# Shaping a helical minibinder against an ACT domain

The starting design was a 94-residue minibinder that laid two helices across a helix and the neighbouring strands of its target, an ACT domain-containing protein. Nothing here rests on binding measurements: every structure and every outcome was computed.

Target sequence: MTPKIAGLLTATGHQITVRTSSGGMRVAAIWQVLMPVARDIECVRIVTNSERGFEDMTISFSETIPGSLNAVLRQFEKMTWVATAQLC

Starting binder sequence: QEEEEEELREALQLLFEYAKEFDDEDVQALIRLLLRHGRRTARPFRRQIRRIRDLIRRLRKSRNKKRLRRRFERLIRQLKRAIRRVIRREERRQ

The binder's first helix ran from Trp31 on the target helix, past Val27 and Met25, to the strand residues Ile46, Thr48, Glu55 and Met57. Its second helix followed the target segment from Arg39 to Ile46 and also reached Trp31. In each round, changes were made to the best design so far, and the variant was compared with that design.

## The middle of the first helix and the target's strand edge

Round 1 made p.Gln13Leu + p.Phe16Tyr in the binder's first helix. Gln13 had hydrogen-bonded to the backbone of target Met25 and Val27, while Phe16 lay against target Met25, Val27, Ile46, Glu55 and Met57. Predicted affinity fell, and the starting design was kept. Tyr16 gained a hydrogen bond to Glu55, but Leu13 only grazed Val27. A leucine side chain cannot form hydrogen bonds, so the lost backbone bonds were a likely cost.

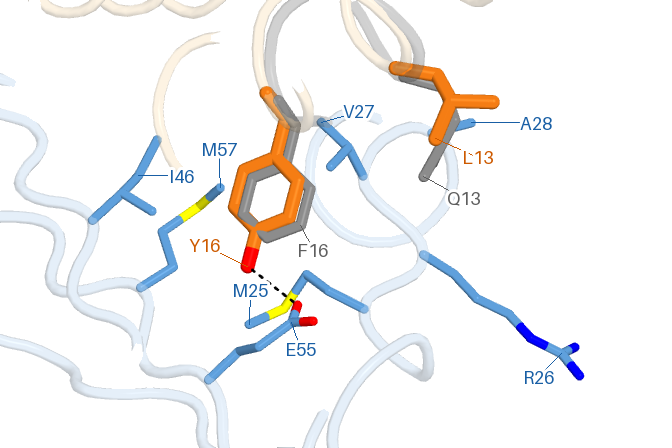
Binder p.Gln13Leu + p.Phe16Tyr near target Met25, Val27 and Glu55, with old side chains gray, new ones orange and target residues blue. In every panel, a dashed line is a polar contact in that particular model; some don't hold up in repeat predictions, and the text doesn't count them.

Round 2 combined p.Glu25Asp + p.Gln28Trp. Binder Glu25, in a loop, had formed a salt bridge with target Arg45, and Gln28, in the second helix, had hydrogen-bonded to Arg45 and the backbone of Ile46. The pair was predicted to be very harmful, and no reliable complex emerged. The shorter aspartate may have fallen short of Arg45, or the bulky indole may have crowded the strand.

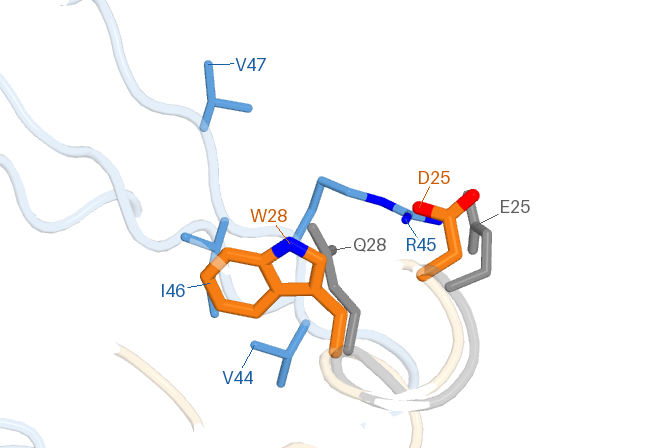
Binder p.Glu25Asp + p.Gln28Trp, overlaid on the earlier pose, beside target Val44 to Val47.

Round 3 introduced p.Asp23Gly + p.Arg32Phe. The binder's loop residue Asp23 had no lasting target contact, whereas Arg32, in the second helix, rested on target Glu42, Cys43 and Val44. This variant was far superior by the score and became the best design so far. Phe32 kept those neighbours and added Ile41, while binder Gln28 traded its bond to Arg45 for packing on Ile46 and Gln13 stopped packing on Val27. An aromatic ring plausibly suited this largely nonpolar stretch, although Gly23, still out of contact, could have helped the loop turn.

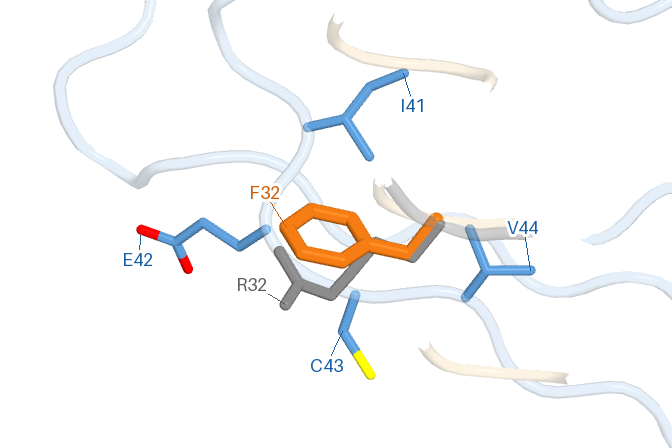
Binder p.Arg32Phe against target Ile41, Glu42, Cys43 and Val44.

In round 4, p.Gln13Tyr + p.Phe16Ile replaced the glutamine bonded to the backbone of target Met25 and Val27 and the ring lying between Val27, Ile46 and Met57. Predicted affinity dropped sharply, and the binder had no dependable placement. Tyrosine may have been too long for the backbone site, and isoleucine too compact to cover the ring's patch.

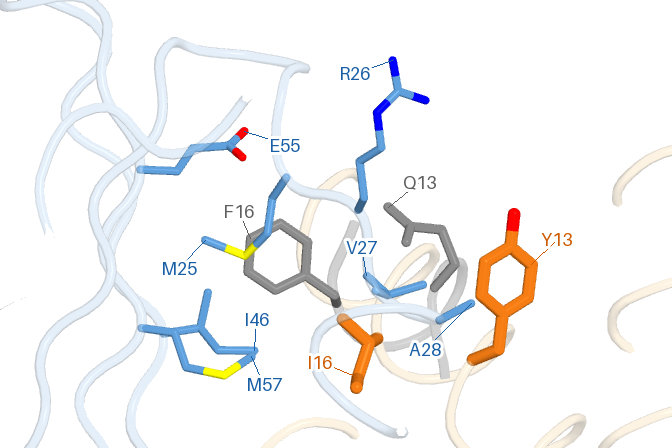
Binder p.Gln13Tyr + p.Phe16Ile near target Met25, Val27, Ile46 and Met57.

Round 5 paired p.Gln28Glu + p.Arg36Ser in the second helix. Binder Gln28 had bonded to the backbone of target Ile46, and Arg36 to that of Arg39 and Ile41. The changes were predicted to diminish binding greatly, leaving the docking uncertain. Glutamate cannot donate a hydrogen bond as glutamine does, and serine lacks arginine's reach, so both backbone attachments may have gone.

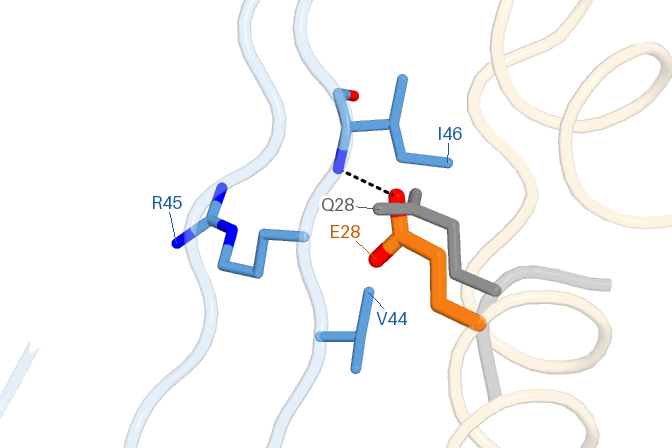
Binder p.Gln28Glu beside target Val44, Arg45 and Ile46.

Round 6 tested p.Phe16Lys + p.Gln28Met, at binder positions that both packed on target Ile46, with Gln28 also bonding to its backbone. The result was far inferior by the score and lacked a credible pose. Lysine would have put a charge on a mostly hydrophobic patch, and methionine could not replace the amide's hydrogen bond.

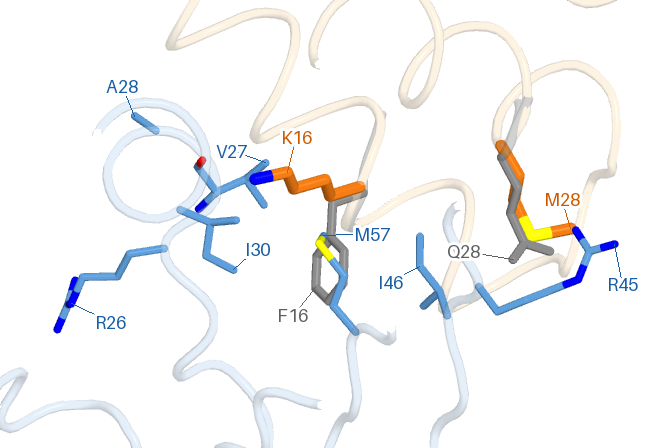
Binder p.Phe16Lys + p.Gln28Met, overlaid on the earlier pose, near target Val27, Arg45, Ile46 and Met57.

Round 7 made p.Gln13Asp + p.Phe16Tyr, where binder Gln13 still bonded to the backbone of target Met25 and Val27 and Phe16 still covered the patch around Ile46. Predicted affinity rose, and both changes were carried forward. Asp13 bonded to the backbone of Val27 and Ala28, and Tyr16 kept the ring's packing while bonding to Glu55. Binder Glu5 also settled on Trp31, and Glu17 came near the like-charged Glu55.

Val27 and Ala28 begin a target helix, where free backbone NH groups probably welcomed a carboxylate. Since round 1 also contained Tyr16, the contrast pointed to position 13, although the two parent designs differed.

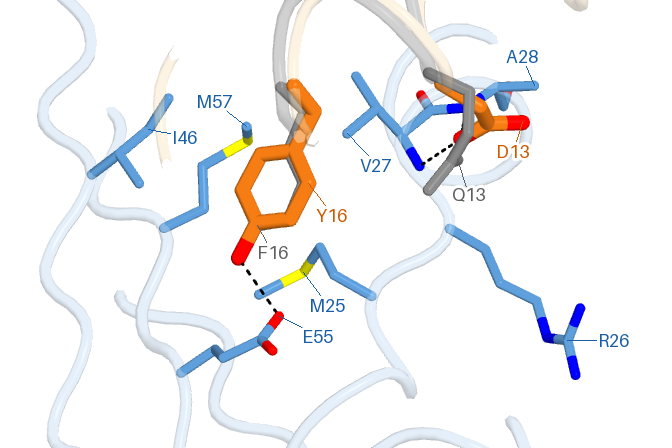
Binder p.Gln13Asp + p.Phe16Tyr near target Val27, Ala28, Ile46 and Glu55.

## The two ends of the interface

Round 8 brought p.Arg36Lys + p.Arg39Pro into the second helix. Binder Arg36 had bonded to the backbone of target Arg39 and Ile41, and binder Arg39 had leaned on target Met35. A large loss of binding was predicted. Lys36 retained the backbone bonds, while Pro39 touched Trp31 instead of Met35. Proline may have distorted the helix, but the contacts alone did not account for so steep a fall.

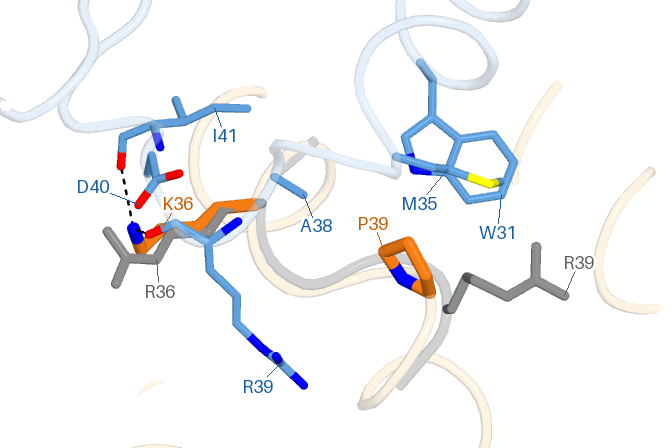
Binder p.Arg36Lys + p.Arg39Pro near target Trp31, Met35, Arg39 and Ile41.

Round 9 examined p.Leu12Phe + p.Lys20Phe in the first helix. Binder Leu12 had packed on target Val27 and Trp31, and Lys20 had lain on Thr48 while forming a salt bridge with Glu55. These changes were predicted to be very harmful, and no trustworthy arrangement remained. Phe20 could not pair with the acid, and Phe12 may have overfilled its space.

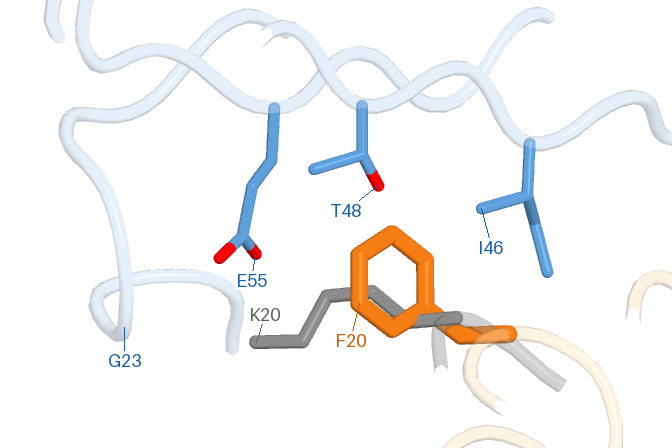
Binder p.Lys20Phe, overlaid on the earlier pose, near target Ile46, Thr48 and Glu55.

Round 10 used p.Leu12Val + p.Lys20Tyr, again replacing the binder's leucine on Val27 and Trp31 and its lysine paired with Glu55. Predicted affinity fell steeply, with no secure pose. Both a larger and a smaller residue at position 12 had now accompanied a drop, but both variants also lacked the lysine's charge, which could have explained either result.

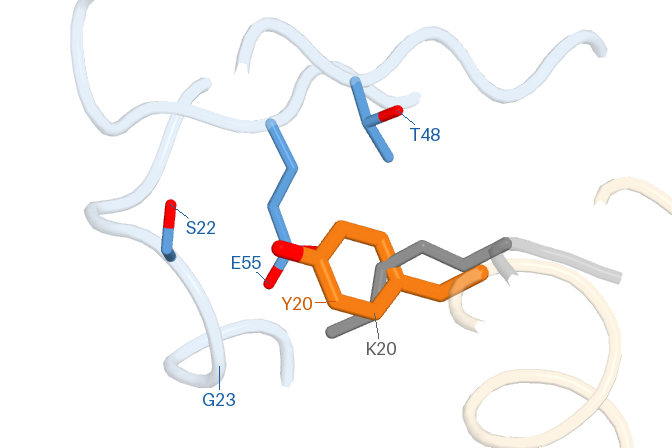
Binder p.Lys20Tyr near target Gly23, Thr48 and Glu55.

## Around target Trp31 and across the strands

In round 11, p.Leu8Arg + p.Arg39Glu altered binder residues that packed on target Trp31 and Met35, respectively. The variant was much inferior by the score. Arg8 still lay on Trp31, but Glu39 only brushed it, and binder Glu5 and Leu12 lost their packing on Trp31 and Val27, respectively. The new charges may have unsettled this hydrophobic face of the target helix.

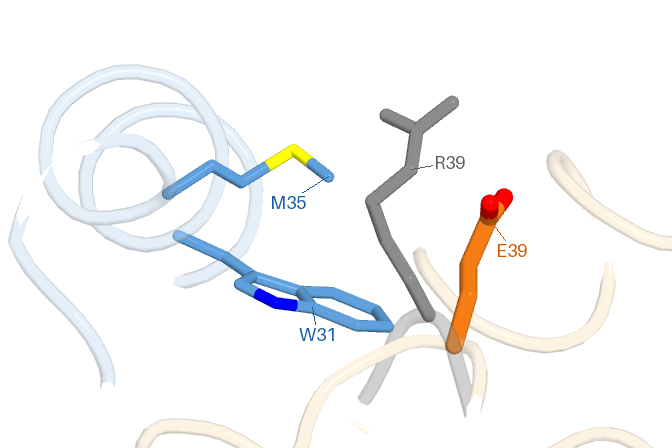
Binder p.Arg39Glu near target Trp31 and Met35.

Round 12 joined p.Gln28Tyr + p.Leu35Trp in the second helix, where binder Gln28 held the backbone of target Ile46 and Leu35 touched Trp31. The pair was predicted to diminish binding severely, and the complex could not be placed with confidence. Two large rings may have pushed the helix away from the target.

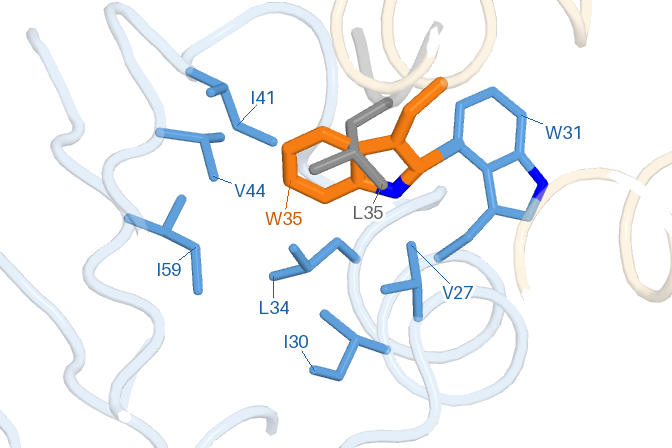
Binder p.Leu35Trp among target Val27, Trp31, Leu34 and Val44.

Round 13 applied p.Tyr16Phe + p.Gly38Glu. Binder Tyr16 had covered the Ile46 patch and bonded to target Glu55, while Gly38, in the second helix, only just met Trp31. Predicted affinity plunged, and the pose became unreliable. Earlier designs had docked with Phe16, so suspicion fell more on Glu38, which added bulk and charge near Trp31, though the missing hydroxyl may also have mattered.

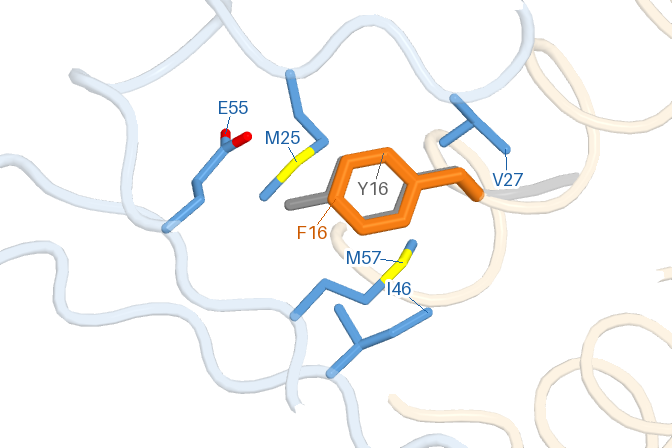
Binder p.Tyr16Phe near target Met25, Val27, Ile46, Glu55 and Met57.

Round 14 combined p.Lys20Tyr + p.Gln28Met, at the binder's salt bridge to target Glu55 and its hydrogen bond to the Ile46 backbone. The combination was predicted to be highly harmful and gave no convincing complex. Losing both polar links probably loosened the binder's hold on the strands.

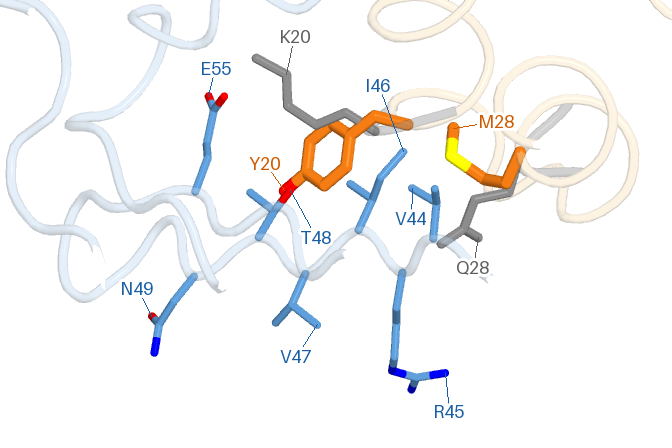
Binder p.Lys20Tyr + p.Gln28Met, overlaid on the earlier pose, near target Arg45, Ile46, Thr48 and Glu55.

Round 15 made p.Leu35Phe + p.Arg36Val. Binder Leu35 had packed on target Trp31, and Arg36 had bonded to the backbone of Arg39 and Ile41. By the score, the variant was far inferior. Phe35 reached target Val27, Ile30, Trp31, Leu34, Val44 and Met57, but Val36 merely packed on Ile41. The broader contact may not have repaid the lost hydrogen bonds, or the ring itself may have been too large.

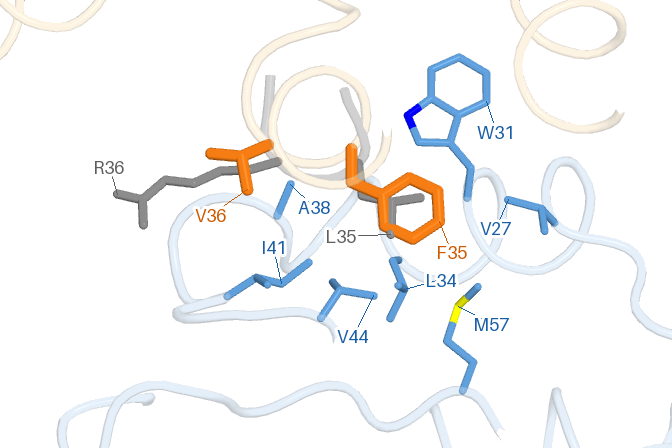
Binder p.Leu35Phe + p.Arg36Val near target Trp31, Leu34, Ile41 and Val44.

Round 16 tried p.Gln28Arg + p.Leu35Gly, replacing the binder's amide at the Ile46 backbone and its leucine on Trp31. Predicted binding weakened greatly, and no pose could be trusted. Glycine would have left a gap and destabilized the helix, while arginine may have been repelled by target Arg45.

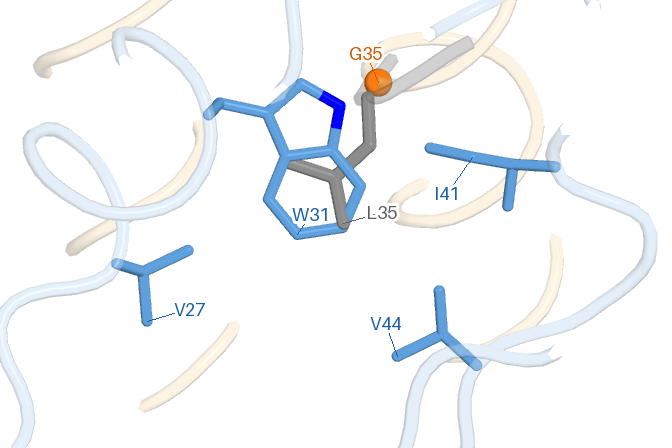
Binder p.Leu35Gly near target Val27, Trp31, Ile41 and Val44.

Round 17 placed p.Leu8Met + p.Ala19Val in the first helix. Binder Leu8 had rested on target Trp31, and Ala19 had scarcely reached Ile46. The changes were predicted to be harmless but brought no clear gain, and they were not kept. Met8 stayed on Trp31 and Val19 packed on Ile46, suggesting that both sites tolerated modest hydrophobic substitutions.

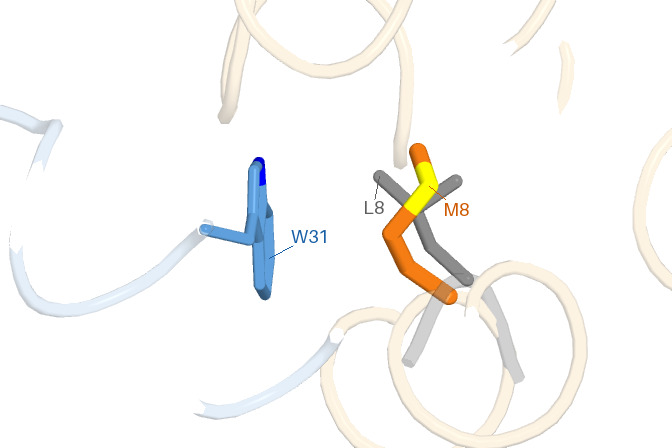
Binder p.Leu8Met beside target Trp31.

Round 18 introduced p.Glu5Met + p.Leu8Val early in the first helix, where both old residues packed on target Trp31. The pair was predicted to boost binding and was kept. Val8 remained on Trp31, while Met5 spanned Trp31 and Met35. In the second helix, Leu34 gained a backbone hydrogen bond to Trp31, Leu35 packed on Val44, and Arg39 left Met35. Methionine probably suited this nonpolar face better than an acid did, though the smaller valine may have shared in the gain.

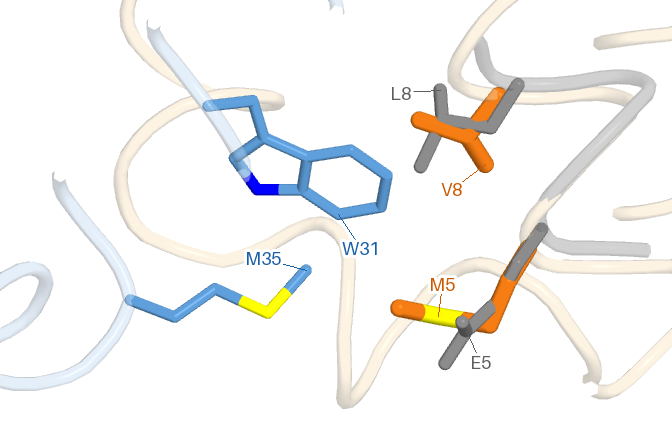
Binder p.Glu5Met + p.Leu8Val against target Trp31 and Met35.

## The assembled interface

The round 18 design was the best overall, far superior to the start by the score and with a confidently modelled interface. It carried p.Glu5Met + p.Leu8Val + p.Gln13Asp + p.Phe16Tyr + p.Asp23Gly + p.Arg32Phe.

Final binder sequence: QEEEMEEVREALDLLYEYAKEFGDEDVQALIFLLLRHGRRTARPFRRQIRRIRDLIRRLRKSRNKKRLRRRFERLIRQLKRAIRRVIRREERRQ

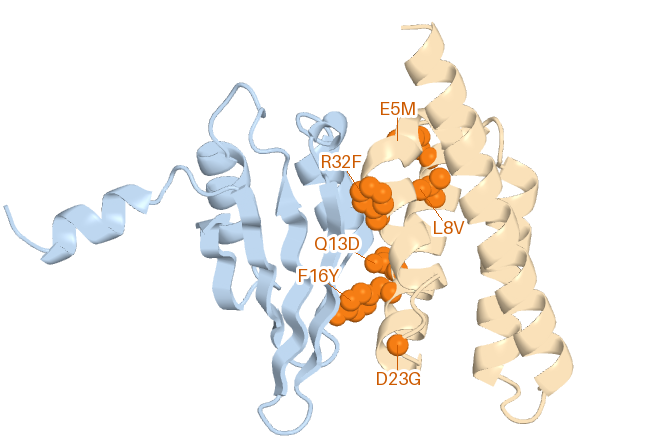
The whole final complex, with the target pale blue, the binder pale orange and side chains that differ from the start as orange spheres.

Because changes came in pairs, preferences at single positions remained inferences. The predictions favored nonpolar, non-aromatic side chains around target Trp31, supplied by binder Met5, Val8, Leu12 and Leu35. They favored aromatic rings at position 16, over target Val27, Ile46 and Met57, and at position 32, along Ile41 to Val44. The favored polar partners were Asp13 for the start of the target helix, Tyr16 and Lys20 for Glu55, and Arg36 for the backbone of Arg39 and Ile41. Gln28 was not among the final design's contacts, yet every variant that replaced it lost a reliable pose.

The predictions argued against trading these polar side chains for hydrophobic ones, enlarging or stripping down positions 12 and 35, placing proline in the second helix, and adding charges at positions 8, 16 or 38.